The binder covers a stretch of β-sheet on the tail tube terminator protein p142 of Escherichia phage T5, along with neighboring loops and a short helix. This surface mixes leucines and aromatic rings with polar and charged groups, and a 69-residue minibinder meets it with two helices and the loop between them.

Target sequence: MDHRTSIAQAMVDRISKQMDGSQPDEYFNNLYGNVSRQTYKFEEIREFPYVAVHIGTETGQYLPSGQQWMFLELPILVYDKEKTDIQEQLEKLVADIKTVIDTGGNLEYTVSKPNGSTFPCEATDMIITSVSTDEGLLAPYGLAEINVTVRYQPPRRSLRR

Starting binder: GINYENPSEDEARQISRMANELLDKLQNAPSSIQVDGVSKTPLQVLIMILMLEFVLEAYEERKRKRDGQ

This is the structural model for those sequences.
């Protein structure tokens, strides 16, 4: 996929890198790379916590200059299981994901054209638009959703129809 | 409808299929997923899937006890 898949994968890679245990003063959790774009049932998850980054709704905005900005929603889903206090653990994971978003800067990614050429690109203006949890109702299982919107500008080819 | 408290074997298979269908919709859909004409968030769909997993686990436990476990 052009921009959308590459942006989502860039978010996966950033979460994985930032939450790799190398920054214990900034993050409560090490994910040990347990983050991807794949969604699972709980029974399919071998290691907890697990994080899934989805490609969500995309909207466009035309600027007075004639440029078009695309706003891409990336729902980030967090799965965990904890017998002691799953709600506290979920809040720690939510805080960690928010730290990744708030401190990481723009998302750099690469787009591949059908002819094989590649171009460096950047998604900007990352905003956390909502956070929701299951509120501990499913203990010892826990689920949370952090919605992030990013902006990217499609090339003129993407605007043609 | 389906007896979620004590499903038959056929109903348990249907519940398993429902869970897999919801998972597929979640993986391939935008941030708003249509379930029986009602819009759901990814979190809501995952909660639905987990609840179906609970029903299937309870069914399997009852089946083990019935079969002499």
């Amino acid at each position: 996929m052009d921009h959308r898949t590459s942006i989502a994968q860039a978010m996966v890679d950033r979460i994985s890198k930032q939450m790799d245990g190398s920054q214990p003063d900034e993050y409560f959790n090490n994910l040990y790379g347990n983050v991807s774009r794949q969604t699972y049932k709980f029974e399919e998850i071998r290691e907890f916590p697990y994080v899934a980054v989805h490609i969500g709704t995309e909207t466009g905005q035309y600027l007075p200059s004639g440029q078009q900005w695309m706003f891409l929603e990336l729902p980030i889903l967090v799965y965990d299981k904890e017998k002691t206090d799953i709600q506290e653990q979920l809040e720690k994971l939510v805080a960690d994901i928010k730290t990744v978003i708030d401190t990481g800067g723009n998302l750099e990614y690469t787009v591949s054209k059908p002819n094989g050429s590649t171009f460096p690109c950047e998604a900007t203006d990352m905003i956390i638009t909502s956070v929701s949890t299951d509120e501990g109702l499913l203990a010892p299982y826990g689920l949370a959703e952090i919605n992030v919107t990013v902006r990217y500008q499609p090339p003129r080819r993407s605007l043609r129809r | 409808g389906i007896n979620y408290e004590n499903p038959s074997e056929d109903e348990a298979r249907q519940i398993s299929r429902m869970a897999n269908e919801l998972l597929d919709k979640l993986q391939n859909a935008p941030s708003s997923i249509q379930v029986d004409g009602v819009s759901k968030t990814p979190l809501q769909v995952l909660i639905m899937i987990l609840m179906l997993e609970f029903v299937l686990e309870a069914y399997e436990e009852r089946k083990r006890k019935r079969d002499g476990q």

Every structure and outcome here reflects a computed view of the interface, and none is a laboratory measurement.

## Mutant 1: Leu26Asn + Ser31Gln

In the binder's first helix, Leu26 rests against target Thr39 and His54, while loop residue Ser31 hydrogen-bonds to target Thr57 and Glu73. With both replaced, the binder likely ranks far below the starting design. No reliable pose emerges. Losing leucine's nonpolar packing or serine's hydrogen bonds could be responsible.

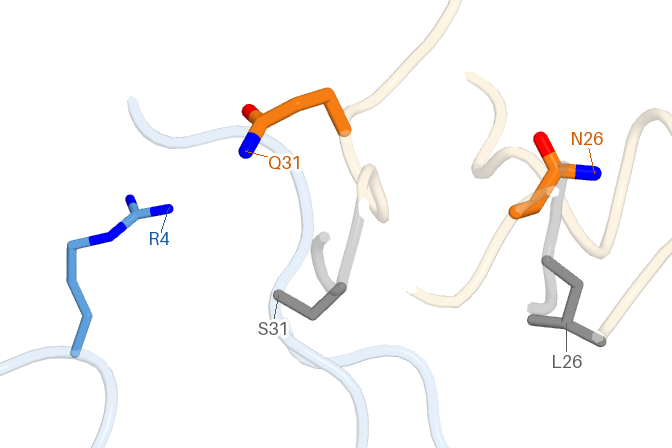
Leu26Asn + Ser31Gln near target Arg4, with the previous binder overlaid on the new pose, old side chains gray, new ones orange and target residues blue. Only one of the repeated predictions is pictured each time, with dashes for its possible hydrogen bonds; the discussion ignores those that don't recur across predictions.

## Mutant 2: Pro30Arg

Binder loop residue Pro30 only grazes target Ile55, Gly56 and Thr57. The Pro30Arg variant shows better predicted binding and becomes the best design so far. Arg30 packs against target Ile55 and its backbone hydrogen-bonds to target Arg4, although binder Ser31 loses hydrogen bonds. Removing proline's ring may let the loop settle more favorably.

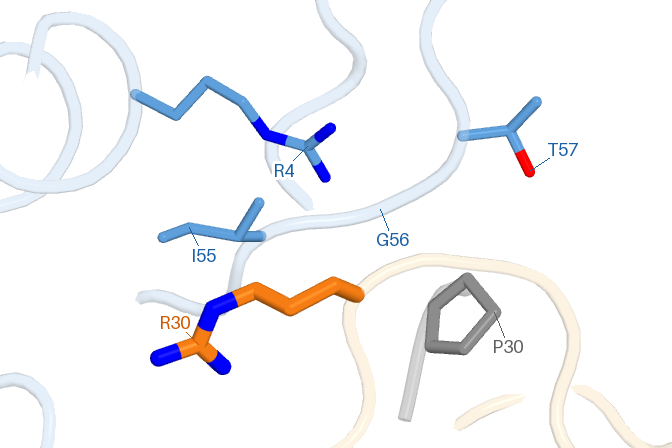
Pro30Arg beside target Arg4, Ile55, Gly56 and Thr57.

## Mutant 3: Asn20Gln + Leu23Trp + Ile49Leu

First-helix Asn20 hydrogen-bonds to target Lys41, Leu23 lies against target Thr39, Tyr40 and Lys41, and second-helix Ile49 touches that same lysine. Predicted binding deteriorates after these replacements. Trp23 keeps leucine's partners, but Gln20 and Leu49 make no lasting contact. A looser hold around target Lys41 may outweigh new polar contacts elsewhere.

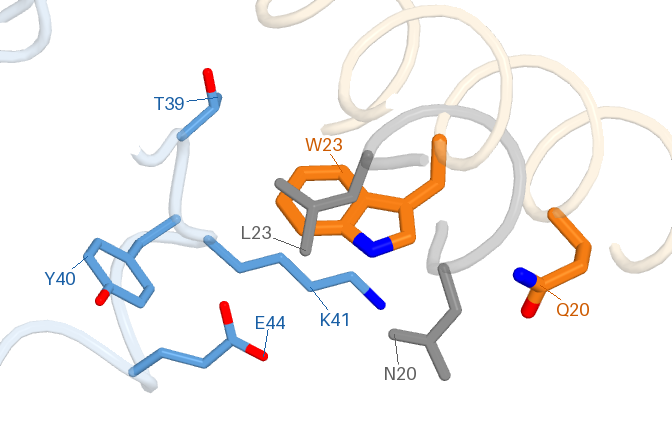
Leu23Trp and Asn20Gln with target Thr39, Tyr40, Lys41 and Glu44.

## Mutant 4: Arg30Met

Arg30 links the binder's loop to target Arg4 and Ile55. With methionine here, the binder likely ranks below the best design so far. Met30 still touches Ile55 but trades the Arg4 bond for a backbone bond with target Thr57. The first helix also loses some packing on target Thr39 and Lys41, which may explain the decline.

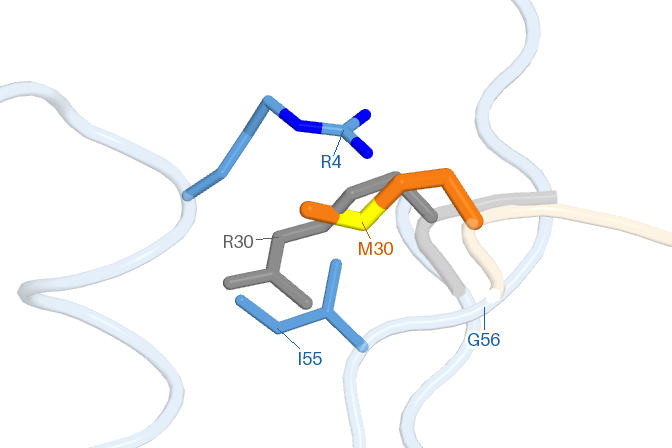
Arg30Met beside target Arg4, Ile55 and Gly56.

## Mutant 5: Pro42Ile + Leu50Ala

In the second helix, Pro42 sits on target Pro75, Leu77 and Glu145, and Leu50 on target Phe42, Leu138 and Tyr141. This variant shows far poorer predicted binding, with no dependable placement. Isoleucine may disturb the start of the helix, where proline fits well, but the pair's effects cannot be separated here.

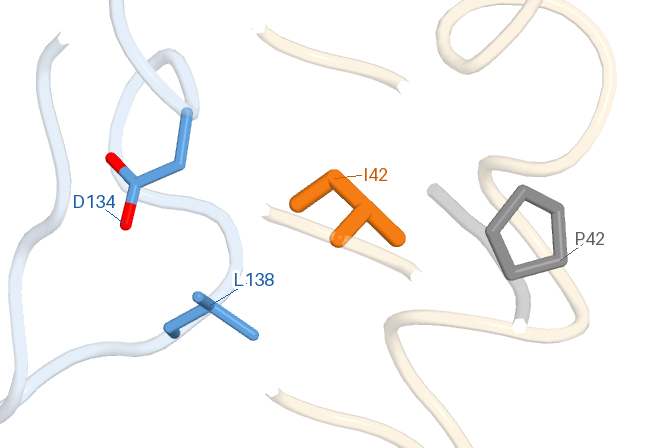
Pro42Ile near target Asp134 and Leu138, with the previous binder overlaid on the new pose.

## Mutant 6: Leu23Glu + Pro42Lys

Binder Leu23 covers target Thr39 through Lys41, and Pro42 meets the target sheet around Pro75. Modelled binding deteriorates sharply after these replacements, and the pose becomes uncertain. Both put charges at packing positions, where shedding water is probably costly.

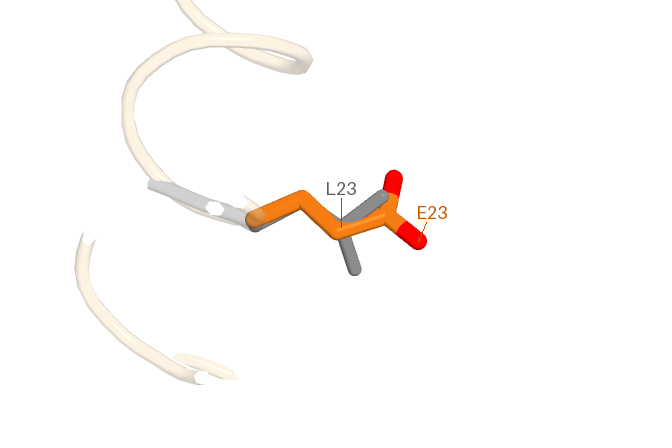
Leu23Glu, with the previous binder overlaid on the new pose.

## Mutant 7: Ile47Met

Second-helix Ile47 leans on target Leu138. With Ile47Met, the binder likely ranks below the best design so far. Methionine additionally reaches target Asp134 and Leu143, while the first helix loses some packing on target Thr39 and Lys41. The extra reach may not repay the cost of ordering a flexible side chain.

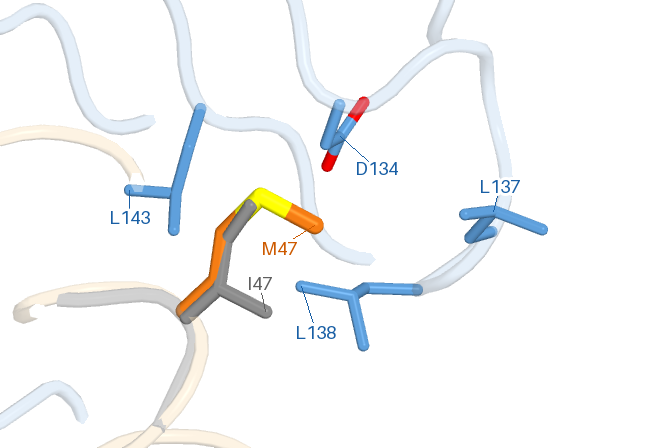
Ile47Met among target Asp134, Leu137, Leu138 and Leu143.

## Mutant 8: Gln27Asn + Leu46Ile + Met51Val

First-helix Gln27 hydrogen-bonds to target Arg37, Gln38 and Thr39. In the second helix, Leu46 contacts target Tyr79 and Leu143, and Met51 brushes target Leu138. The variant shows poorer predicted binding. Ile46 gains partners and Val51 has no stable one, while Asn27 hydrogen-bonds only to the target's Thr39 backbone. The shorter amide plausibly cannot span glutamine's network, though the other replacements may contribute.

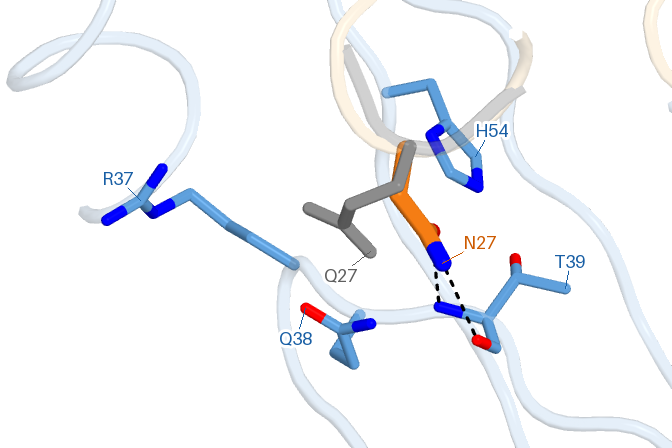
Gln27Asn with target Arg37, Gln38, Thr39 and His54.

## Mutant 9: Leu26Val + Ser31Gly + Ile49Val

Binder Leu26 contacts target Thr39 and His54, Ser31 now only skims target Gly56 and Thr57, and Ile49 rests on target Lys41. Predicted binding improves, and all three replacements are carried forward with Arg30. The valines keep the Thr39 and Lys41 contacts, and the second helix gains packing on target Thr39, Leu77 and Asp134 while losing some elsewhere. Smaller residues may let the helices seat differently, but no single replacement can be credited.

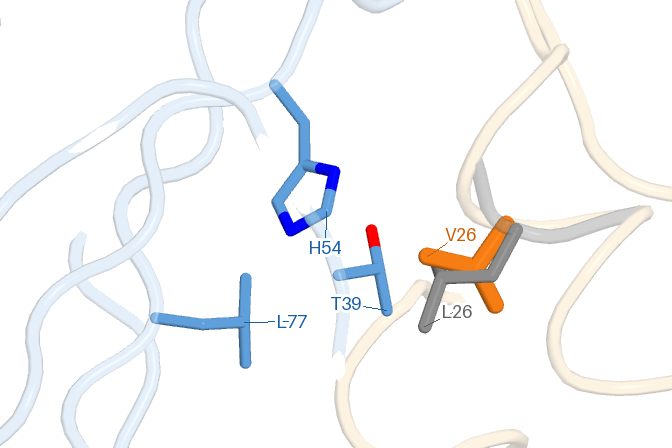
Leu26Val with target Thr39, His54 and Leu77.

## Mutant 10: Ala29Phe + Phe54Val

Binder loop residue Ala29 scarcely reaches target Ile55, and second-helix Phe54 lies against target Tyr141. With this pair, the binder likely ranks alongside the best design so far, which is retained. Phe29 packs against target Gly56 and Pro75, and Val54 still meets Tyr141. Binder Pro42 loses its own contact with Pro75, so gains and losses may cancel.

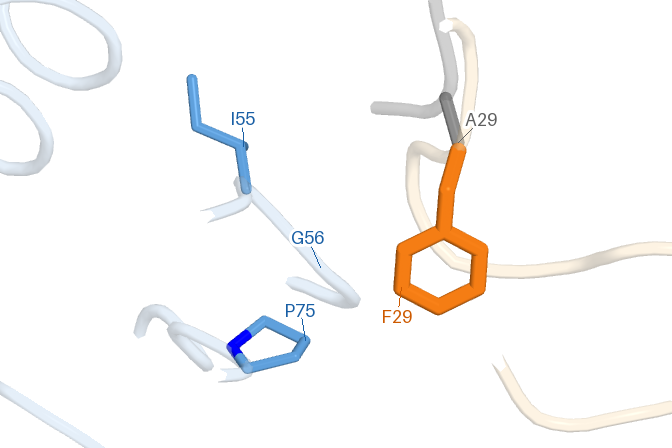
Ala29Phe beside target Ile55, Gly56 and Pro75.

## Mutant 11: Ser32Arg

Ser32, in the binder's loop, makes only glancing contact with target Thr57. The Ser32Arg variant shows far poorer predicted binding and has no well-defined pose. Serine's sparse contacts do not explain this, though the added charge might disturb the loop.

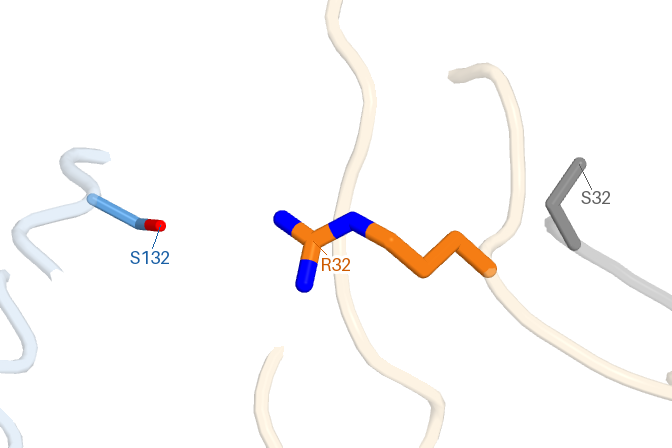
Ser32Arg near target Ser132, with the previous binder overlaid on the new pose.

## Mutant 12: Leu43Ile + Met51Val

Second-helix Leu43 nestles among target Leu77, Ser132, Thr133 and Leu143 through Glu145, whereas Met51 hardly reaches target Leu138. Computed binding deteriorates greatly, leaving no trustworthy pose. Isoleucine branches closer to the backbone and may fit leucine's snug site poorly, although Val51 could share the blame.

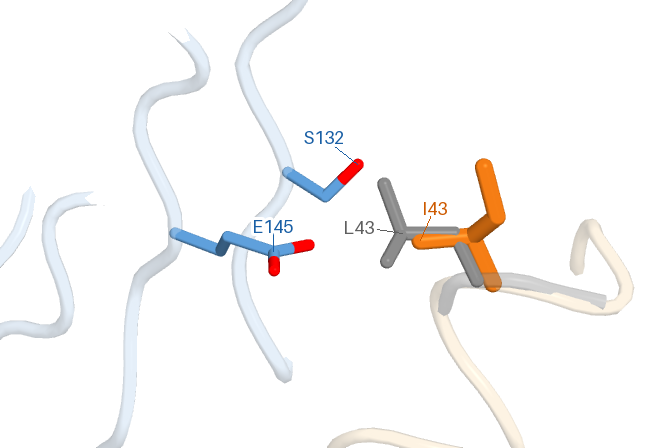
Leu43Ile near target Ser132 and Glu145, with the previous binder overlaid on the new pose.

## Mutant 13: Val26Asp + Ser32Asn + Glu53Gln

Binder Val26 touches target Thr39, and Ser32 grazes target Thr57. Second-helix Glu53 hydrogen-bonds to the backbone of target Phe42 and Glu43, despite the latter's like charge. With these replacements, the binder likely ranks far below the best design so far. Its placement is unresolved. Aspartate may bury a charge, and glutamine may accept backbone hydrogen bonds less well than glutamate.

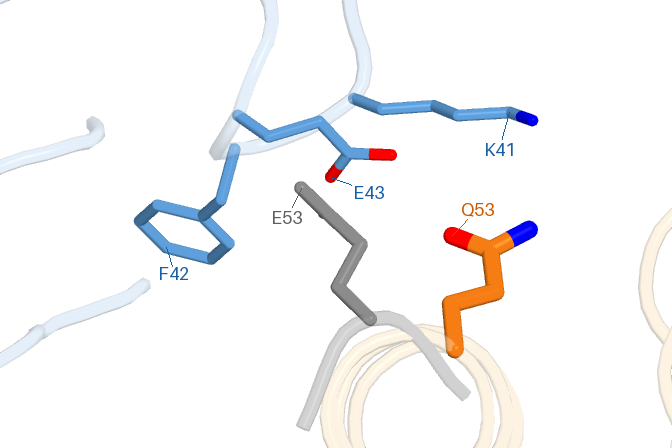
Glu53Gln with target Lys41, Phe42 and Glu43.

## Mutant 14: Ser32Met + Leu50Ala

Binder Ser32 lies at the edge of target Thr57, while Leu50 contacts target Phe42, Leu138 and Tyr141. This variant shows better predicted binding, and both replacements are kept. Met32 remains marginal to the interface. Ala50 retains Phe42 and Leu138, and binder Phe54 now also reaches Leu138, perhaps because alanine leaves room. Neither replacement is tested alone, but alanine's acceptance here suggests that Pro42Ile was the problem in mutant 5, albeit in a different background.

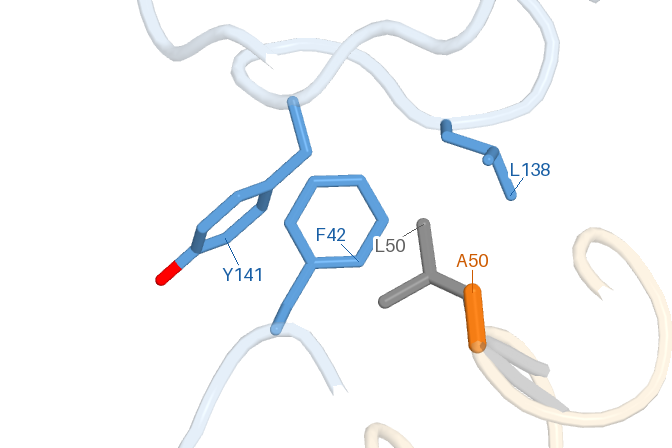
Leu50Ala with target Phe42, Leu138 and Tyr141.

## Mutant 15: Asn20Trp

Asn20, in the first helix, hydrogen-bonds to target Lys41. Predicted binding deteriorates severely after Asn20Trp, and no convincing pose remains. Tryptophan lacks asparagine's hydrogen-bond-accepting oxygen, and its bulk may crowd the lysine.

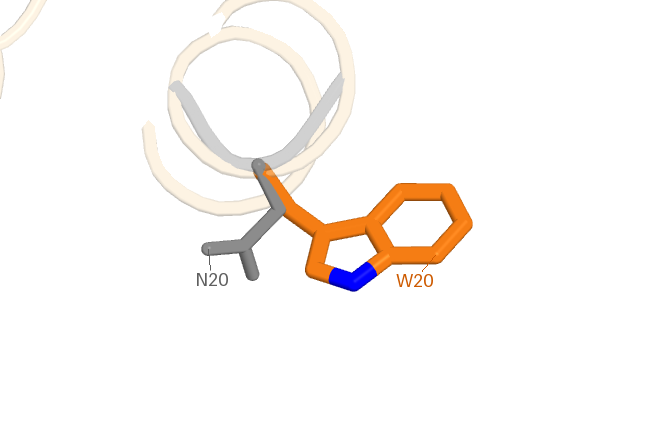
Asn20Trp, with the previous binder overlaid on the new pose.

## What the target wants from a binder

The best design overall is mutant 14, predicted to bind far better than the start. It carries Leu26Val + Pro30Arg + Ser31Gly + Ser32Met + Ile49Val + Leu50Ala.

Final binder: GINYENPSEDEARQISRMANELLDKVQNARGMIQVDGVSKTPLQVLIMVAMLEFVLEAYEERKRKRDGQ

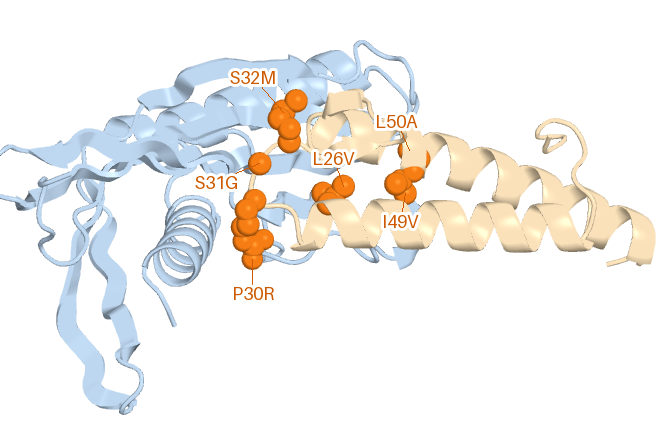
The final complex, with the target pale blue, the binder pale orange and side chains that differ from the start as orange spheres.

The predictions favor a binder that surrounds target residues 37 to 43 with well-placed polar groups: Asn20 for target Lys41, Gln27 for Arg37 through Thr39, and Glu53 for the backbone of Phe42 and Glu43. Nonpolar packing supplies the rest, with binder Leu23 on the target's Thr39 loop, Pro42, Leu43 and Leu46 on its sheet, and Ile47 and Phe54 around its Leu138.

They also favor arginine over proline or methionine at binder position 30 and, in the combinations tried, compact residues at 26, 31, 49 and 50, with methionine at 32. They disfavor tryptophan at 20, arginine at 32 and methionine at 47. Combined replacements further caution against charges at 23, 26 or 42, isoleucine at 42 or 43, and a shorter amide at 27. On this surface, modelled fit appears to matter more than side-chain size or added contacts.